# Mutating a nanobody against bacterial initiation factor IF-1

The target was IF-1, a small protein that helps bacteria start translation: MSKEDSIEVTGTVVEKFPSGLFSVQLDQERTVLAHLAGKLRRNRIRVLAGDRVTIEMSPYDLTKGRITYRHK

The starting binder was a nanobody (VHH) of 121 residues: QVQLVESGGGLVQPGGSLRLSCAASGFTSSNPFDNWVRQPPGKGLEWVSGISGENGKITYADSVEGRFTIIRDNDKKMVYLQMTSLKTEDTAVYYCARYSVISDDSDEYHEGQGTQVTVSS

Here is the predicted structure of the unmutated complex.
Amino acid sequence: MSKEDSIEVTGTVVEKFPSGLFSVQLDQERTVLAHLAGKLRRNRIRVLAGDRVTIEMSPYDLTKGRITYRHK
Amino acid sequence: QVQLVESGGGLVQPGGSLRLSCAASGFTSSNPFDNWVRQPPGKGLEWVSGISGENGKITYADSVEGRFTIIRDNDKKMVYLQMTSLKTEDTAVYYCARYSVISDDSDEYHEGQGTQVTVSS
Repeated sequence: MSKEDSIEVTGTVVEKFPSGLFSVQLDQERTVLAHLAGKLRRNRIRVLAGDRVTIEMSPYDLTKGRITYRHK
Repeated sequence: QVQLVESGGGLVQPGGSLRLSCAASGFTSSNPFDNWVRQPPGKGLEWVSGISGENGKITYADSVEGRFTIIRDNDKKMVYLQMTSLKTEDTAVYYCARYSVISDDSDEYHEGQGTQVTVSS
């Protein structure tokens, strides 16, 4: 497992699930499930539907990701 | 070594019931977020149900509310999904997933291998 293999993409949050996951639209036809990076949650960064976010994804599994940044 | 292992999937007729189990081992977090997600044939992952690690609130996707029940048994380290009134649309591989935030730089997300549920007459 290597962090150097991660892909970063930008997406728009479609839905926040209270159970810690988010549905994020990446492009016209692709949505993925994502969780918040620990530092965002610990700093109490609110991520809501409609927010633009950066998602870290594995090239080996493009169905899920990790939200690392919320854009203003 | 953390591990989630799903079981209980199978072939059922529409209207039938199944209970999925998720055995969790090796986790040290006291307040995990537990989820069931599913992948229908040829589609992406769809969130089904979850339990908040913050306050224990249980939530369901609209498509399963009233038919599915998520249950967590901390003593047995199990999470269950009780499914009833199954429809052909519920056909999917079901995964349990656990999200934990342990420290400032540490967050963990784990899924099991999945268990196949097929609803067909």

Both chains are numbered sequentially, without an antibody numbering scheme. All structures and binding changes described here were computed, not measured in the lab.

The site on IF-1 had two characters. One part was a largely uncharged surface formed by F17, P18, S19, G20 and L21, along with the strand carrying L33, H35 and L36. The other was a basic rim, with R41 and R42 on a short helix beginning at G38, and K64 and R66 on another strand.

In the starting complex, the nanobody's N35 and W47 hydrogen-bonded to the target's S19, while its V37 and L45 covered the target's L33. Its long third binding loop, CDR3, set Y99 and Y109 against the target's H35 and offered D104, D107 and E111 to the basic rim. Each candidate was made from the parent sequence, meaning the best design up to that point, and compared with it.

1. The first candidate combined F to Y at position 33, V to E at position 101 and S to Y at position 103. Of the two, the parent sequence and this candidate, the better predicted binder was the candidate. E101 formed a salt bridge with the target's R41, where valine had only rested against G38 and R41. Y103 lay against the target's R42 and hydrogen-bonded to it through its backbone, whereas serine had lacked a steady partner. Y33 stayed on the target's S19 but left G20 and R41, and the binder's E54 lost its salt bridge to R41. An acid and an aromatic ring both suit arginines, but no single mutation could be credited. All three were carried forward.

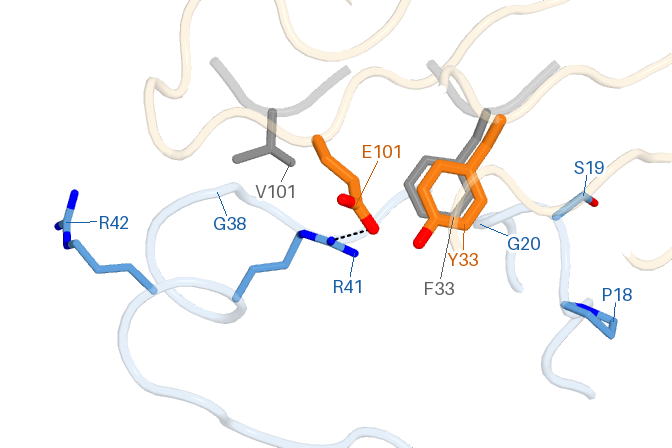
F to Y at position 33 and V to E at position 101 near the target's S19, R41 and R42, with old side chains in gray, new ones in orange and target residues in blue. Each close-up shows one of several predicted models, with close polar atoms joined by dashes; the description keeps to bonds found in a majority of the models.

2. With T to E at position 59, predicted binding deteriorated sharply relative to the parent sequence. Both side chains rested on the target's P18, so the contacts did not explain the drop. One possibility is that a carboxylate was costly to hold beside a nonpolar proline ring.

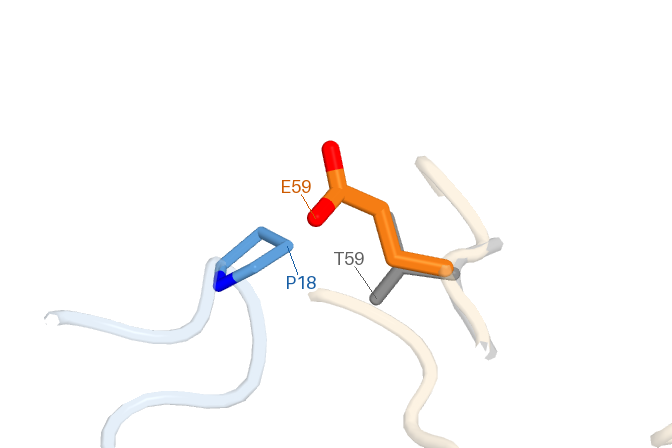
T to E at position 59, beside the target's P18.

3. Modelling Y to R at position 103 suggested essentially unchanged binding to the target. Tyrosine's packing and backbone hydrogen bond with the target's R42 gave way to a glancing contact, which implied that those interactions contributed little. The parent sequence kept Y103.

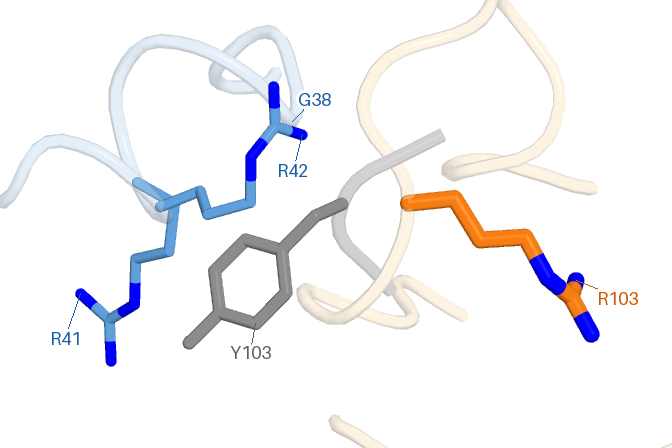
Y to R at position 103, with the target's G38, R41 and R42.

4. The binder bearing G to R at position 50 was predicted to underperform the parent sequence by a wide margin. Glycine had only grazed the target's S19, and the candidate could not be placed reliably on IF-1. A long, charged side chain may simply have found no room where there had been no side chain at all.

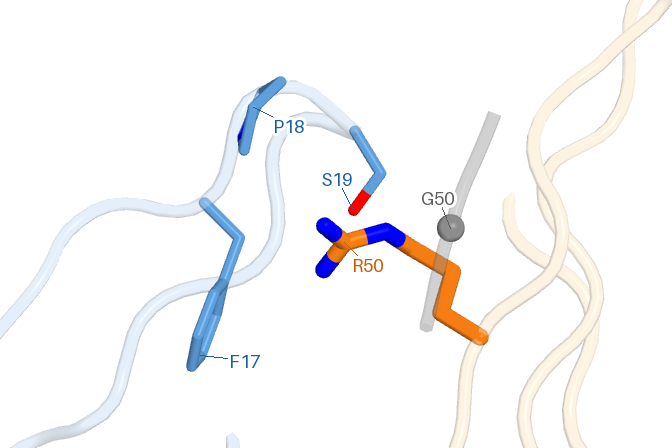
G to R at position 50, with the target's F17, P18 and S19.

5. This candidate joined G to I at position 50, S to D at position 52 and T to I at position 59. Between it and the parent sequence, the parent was by far the better predicted binder. The three original residues lay along the target's P18 and S19, and no dependable binding mode emerged once they were replaced. Crowding at position 50 would fit both this result and the arginine one, although either of the other mutations could have contributed.

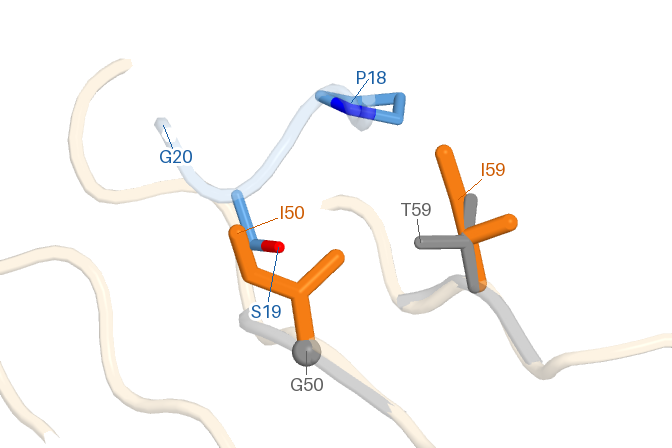
T to I at position 59 and G to I at position 50, laid onto the parent's pose beside the target's P18, S19 and G20.

6. For Y to H at position 99, computed binding deteriorated relative to the parent sequence. Tyrosine had leaned on the target's H35 and R41 and hydrogen-bonded to the backbone of L36. Histidine touched only the target's G20. The smaller, more polar ring probably offered too little packing in exchange for what it gave up.

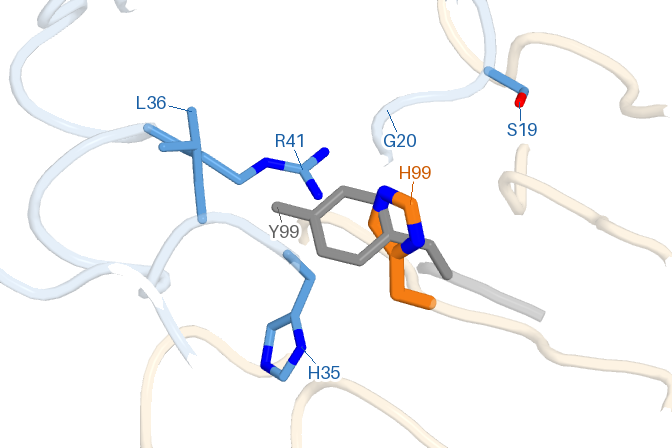
Y to H at position 99, among the target's G20, H35, L36 and R41.

7. The prediction for N to Q at position 35 suggested much poorer binding. Asparagine had made hydrogen bonds to both the side chain and the backbone of the target's S19, while touching L21. Glutamine still reached both target residues but lost the backbone bond. Since the two amides differ by just one methylene group, this spot appeared to depend on exact reach.

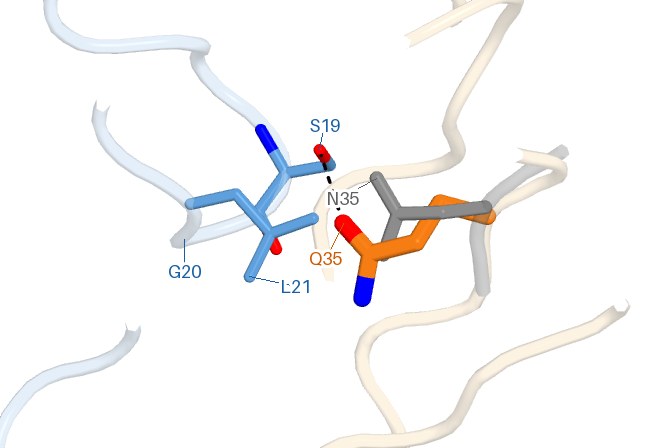
N to Q at position 35, with the target's S19, G20 and L21.

8. The candidate carrying Y to W at position 99 fell far short of the parent sequence in predicted binding. Tryptophan kept contact with the target's R41 but lost H35 and the hydrogen bond to the L36 backbone. Its double ring was probably too bulky to settle against the target's strand.

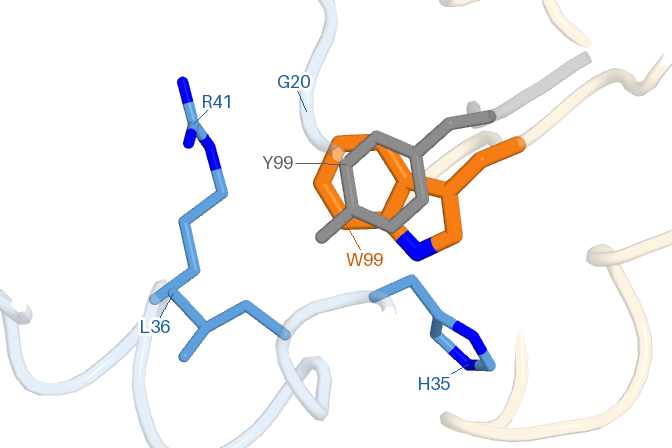
Y to W at position 99, with the target's G20, H35, L36 and R41.

9. Next came Y to S at position 109. Of the two sequences, the parent was expected to bind far better. Tyrosine had covered the target's L21 and H35, and with serine the complex had no trustworthy arrangement. A likely reason is that so short a side chain could not shield the leucine or lie against the histidine ring.

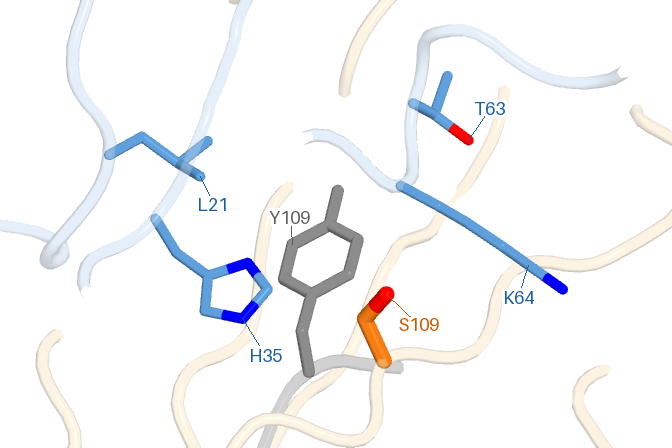
Y to S at position 109, near the target's L21, H35, T63 and K64.

10. With Y to N at position 109, modelled binding deteriorated steeply against the parent sequence. Again the nanobody's placement was uncertain, leaving no new contacts to interpret. Two small polar replacements had now fared alike, suggesting that the target's L21 and H35 needed the broad surface of the ring more than a hydrogen-bonding group.

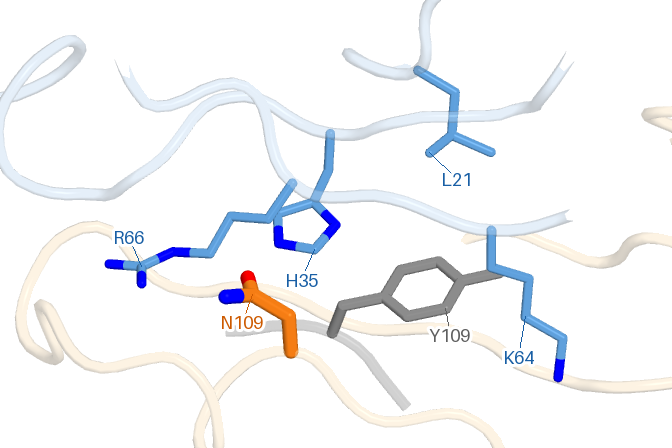
Y to N at position 109, near the target's L21, H35, K64 and R66.

11. Modelling I to T at position 51 pointed to poorer binding than the parent's. Either residue only brushed the target's S19. Elsewhere, the binder's E101 lost its salt bridge to the target's R41, and Y99 picked up contact with the target's G20. This isoleucine usually faces into a nanobody's fold, so the effect may have been indirect.

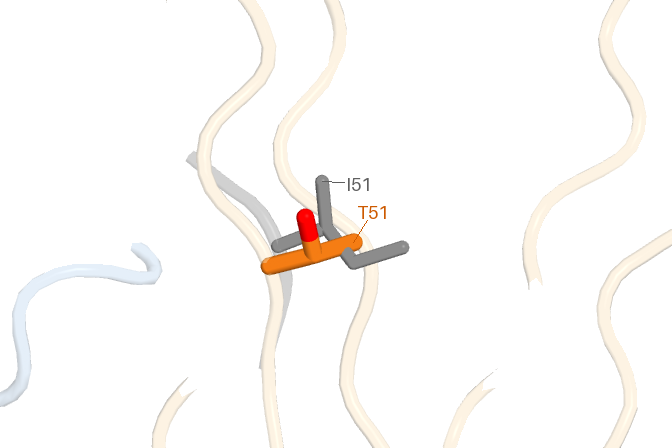
I to T at position 51, with no target residue close enough to be drawn.

12. The binder bearing S to A at position 52 underperformed the parent sequence in the prediction. Serine and alanine both made only marginal contact with the target's P18 and S19. The contacts gave no explanation for why removing the hydroxyl mattered.

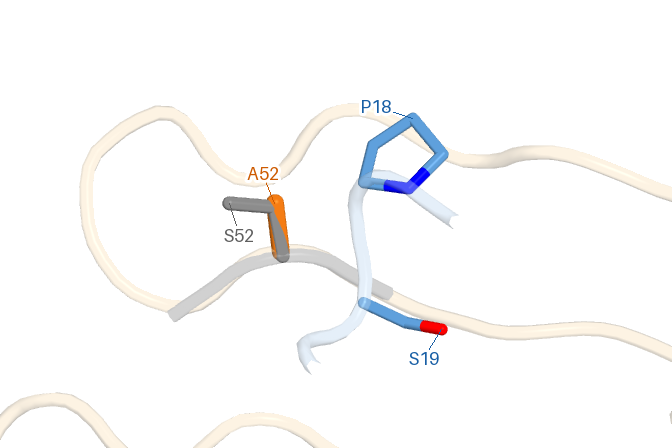
S to A at position 52, beside the target's P18 and S19.

13. This candidate carried Y to W at position 33, D to N at position 34 and Y to R at position 99. The better predicted binder of the pair was the parent sequence, by a large margin. In the parent, Y33 and, faintly, D34 met the target's S19, while Y99 engaged the target's H35, L36 and R41. The candidate had no reliable docked position. Placing an arginine near the target's R41 may have caused repulsion, but the three effects could not be separated.

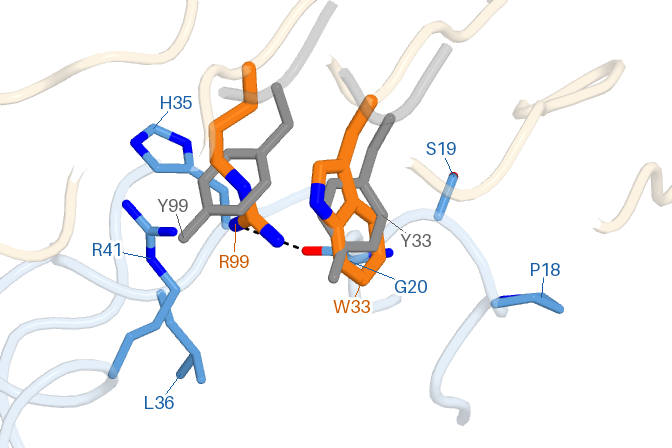
Y to R at position 99 and Y to W at position 33, with the target's S19, H35, L36 and R41.

14. With D to R at position 34, T to D at position 59 and Y to R at position 99, predicted binding dropped far below that of the parent sequence. No convincing complex emerged. The mutations replaced the residues resting on the target's P18 and H35, and added two arginines to a binder facing an already basic site. Any of these changes could have been responsible.

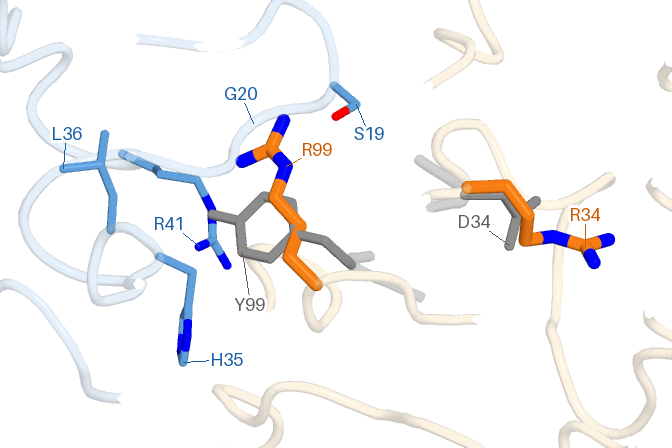
Y to R at position 99 and D to R at position 34, with the target's S19, G20, H35 and R41.

15. The calculation for Y to D at position 33 suggested better binding to the target. Tyrosine had touched only the target's S19, whereas aspartate kept that contact and added a salt bridge to R41. Meanwhile the binder's E101 gave up its own bridge to that arginine, and W47 lost its hydrogen bond to the target's S19. A short acid at position 33 was apparently a good enough partner for R41 to outweigh both losses. This candidate became the parent sequence.

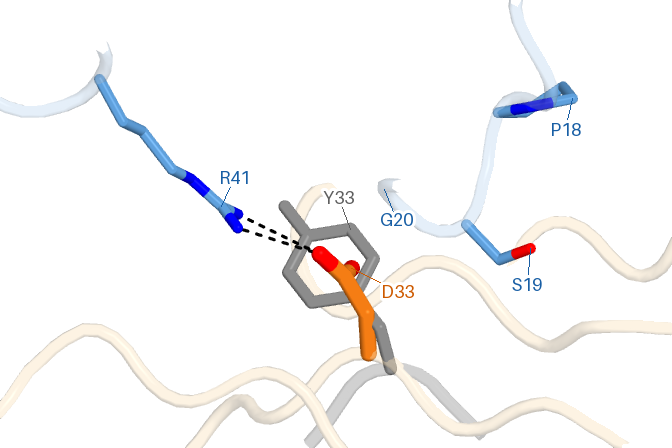
Y to D at position 33, with the target's P18, S19, G20 and R41.

16. The binder bearing Y to I at position 99 was predicted to outperform the parent sequence. Tyrosine had contacted the target's H35, L36 and R41, with a hydrogen bond to the L36 backbone. Isoleucine gave up that bond and nestled against the target's G20, L21 and H35. Further along CDR3, D105 and E108 both gained hydrogen bonds to the backbone of the target's G38. A compact hydrophobic side chain seemed to fit this patch better than the rings had, and may have let the loop settle closer. The mutation was carried forward.

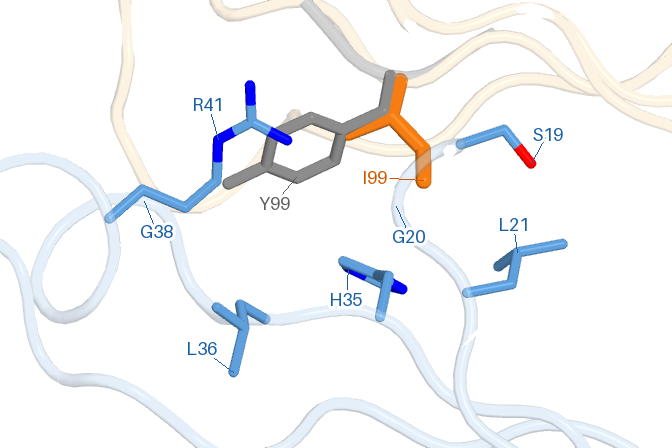
Y to I at position 99, among the target's G20, L21, H35, L36 and G38.

17. This candidate combined K to T at position 57, E to I at position 101 and S to N at position 106. Of the candidate and the parent sequence, neither was clearly the better predicted binder. Position 57 had no steady target contact either way, and position 106 only skimmed the target's R66. E101, by now paired with the target's R42, became an isoleucine that scarcely reached R41, and the binder's D105 lost its backbone bond to the target's G38. These losses were either cheap or offset, and the parent was retained.

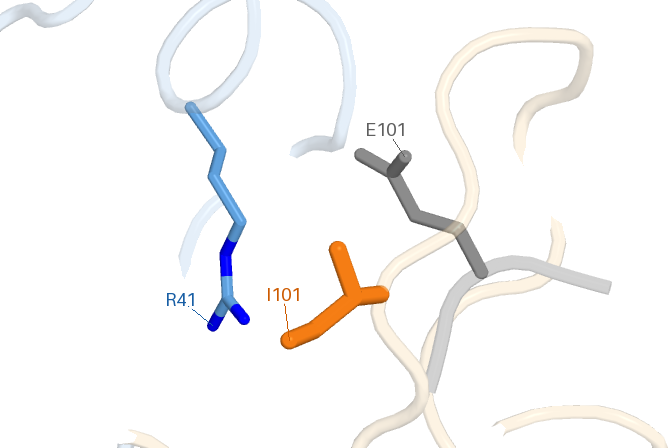
E to I at position 101 near the target's R41, with the parent laid onto the candidate's pose.

18. For E to A at position 101, predicted binding persisted about unchanged relative to the parent sequence. The salt bridge to the target's R42 disappeared, leaving alanine in faint contact with R41. This single mutation suggested that the bridge was dispensable, perhaps because other acids on the binder already served the basic helix. The parent kept E101.

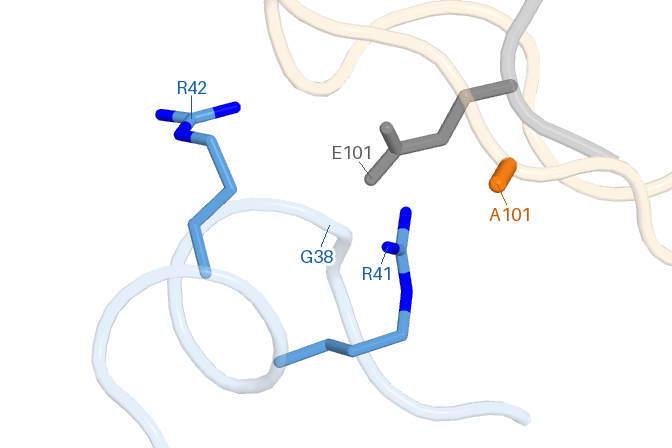
E to A at position 101, with the target's G38, R41 and R42.

19. Modelling I to W at position 99 suggested far poorer binding than the parent's. Isoleucine's contacts with the target's G20, L21 and H35 were exchanged for R41 alone. The binder's D105 also lost its backbone bond to the target's G38, and E108 came away from the target's H35. As in the earlier tryptophan candidate, excess bulk was the likely cause, and here it seemed to disturb more of the loop.

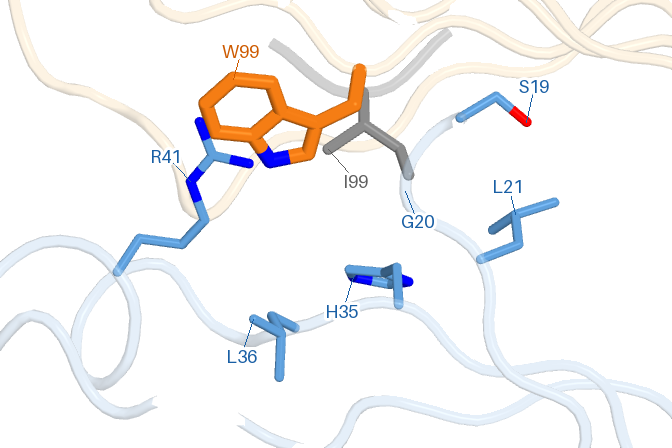
I to W at position 99, among the target's G20, L21, H35 and R41.

The best design overall was candidate 16: QVQLVESGGGLVQPGGSLRLSCAASGFTSSNPDDNWVRQPPGKGLEWVSGISGENGKITYADSVEGRFTIIRDNDKKMVYLQMTSLKTEDTAVYYCARISEIYDDSDEYHEGQGTQVTVSS

It differed from the start by F to D at position 33, Y to I at position 99, V to E at position 101 and S to Y at position 103. Its predicted binding was far better than the starting nanobody's, and its interface was modelled with confidence.

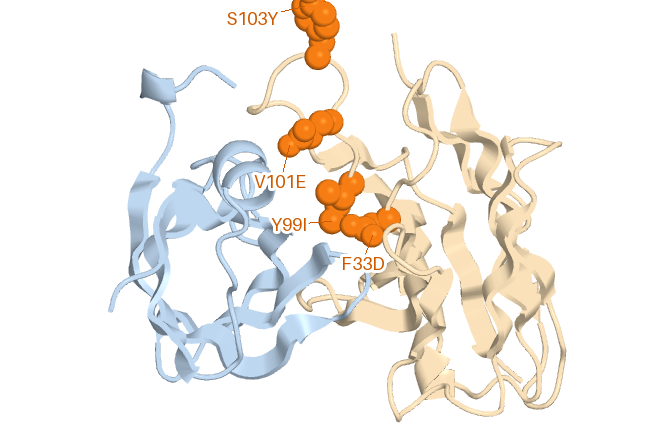
The whole final complex, with IF-1 in pale blue, the nanobody in pale orange and the side chains that differ from the start as orange spheres.

At the centre of this site, the predictions favored close packing on the target's G20, L21 and H35. That meant a compact hydrophobic isoleucine at binder position 99 and an aromatic tyrosine at 109. Beside them, asparagine at binder position 35 had the reach to hydrogen-bond twice to the target's S19. The binder's V37, L45 and W47 covered the target's L33, though they were never varied.

Along the basic rim, the predictions favored acids, most clearly aspartate at binder position 33 facing the target's R41. In the final model, the binder's D105, E108 and E111 also paired with the target's R42, R66 and K64 respectively, but none was tested by mutation. Not every contact mattered equally, since binder positions 101 and 103 tolerated losing theirs.

The predictions disfavored tryptophan or histidine at binder position 99, small polar residues at 109 and a longer amide at 35. Arginine at 99 also fared badly, though it was tried only alongside other mutations. Near the target's P18 and S19, they favored leaving the binder's G50, I51, S52 and T59 alone, and especially avoiding a large side chain at 50 or an acid at 59.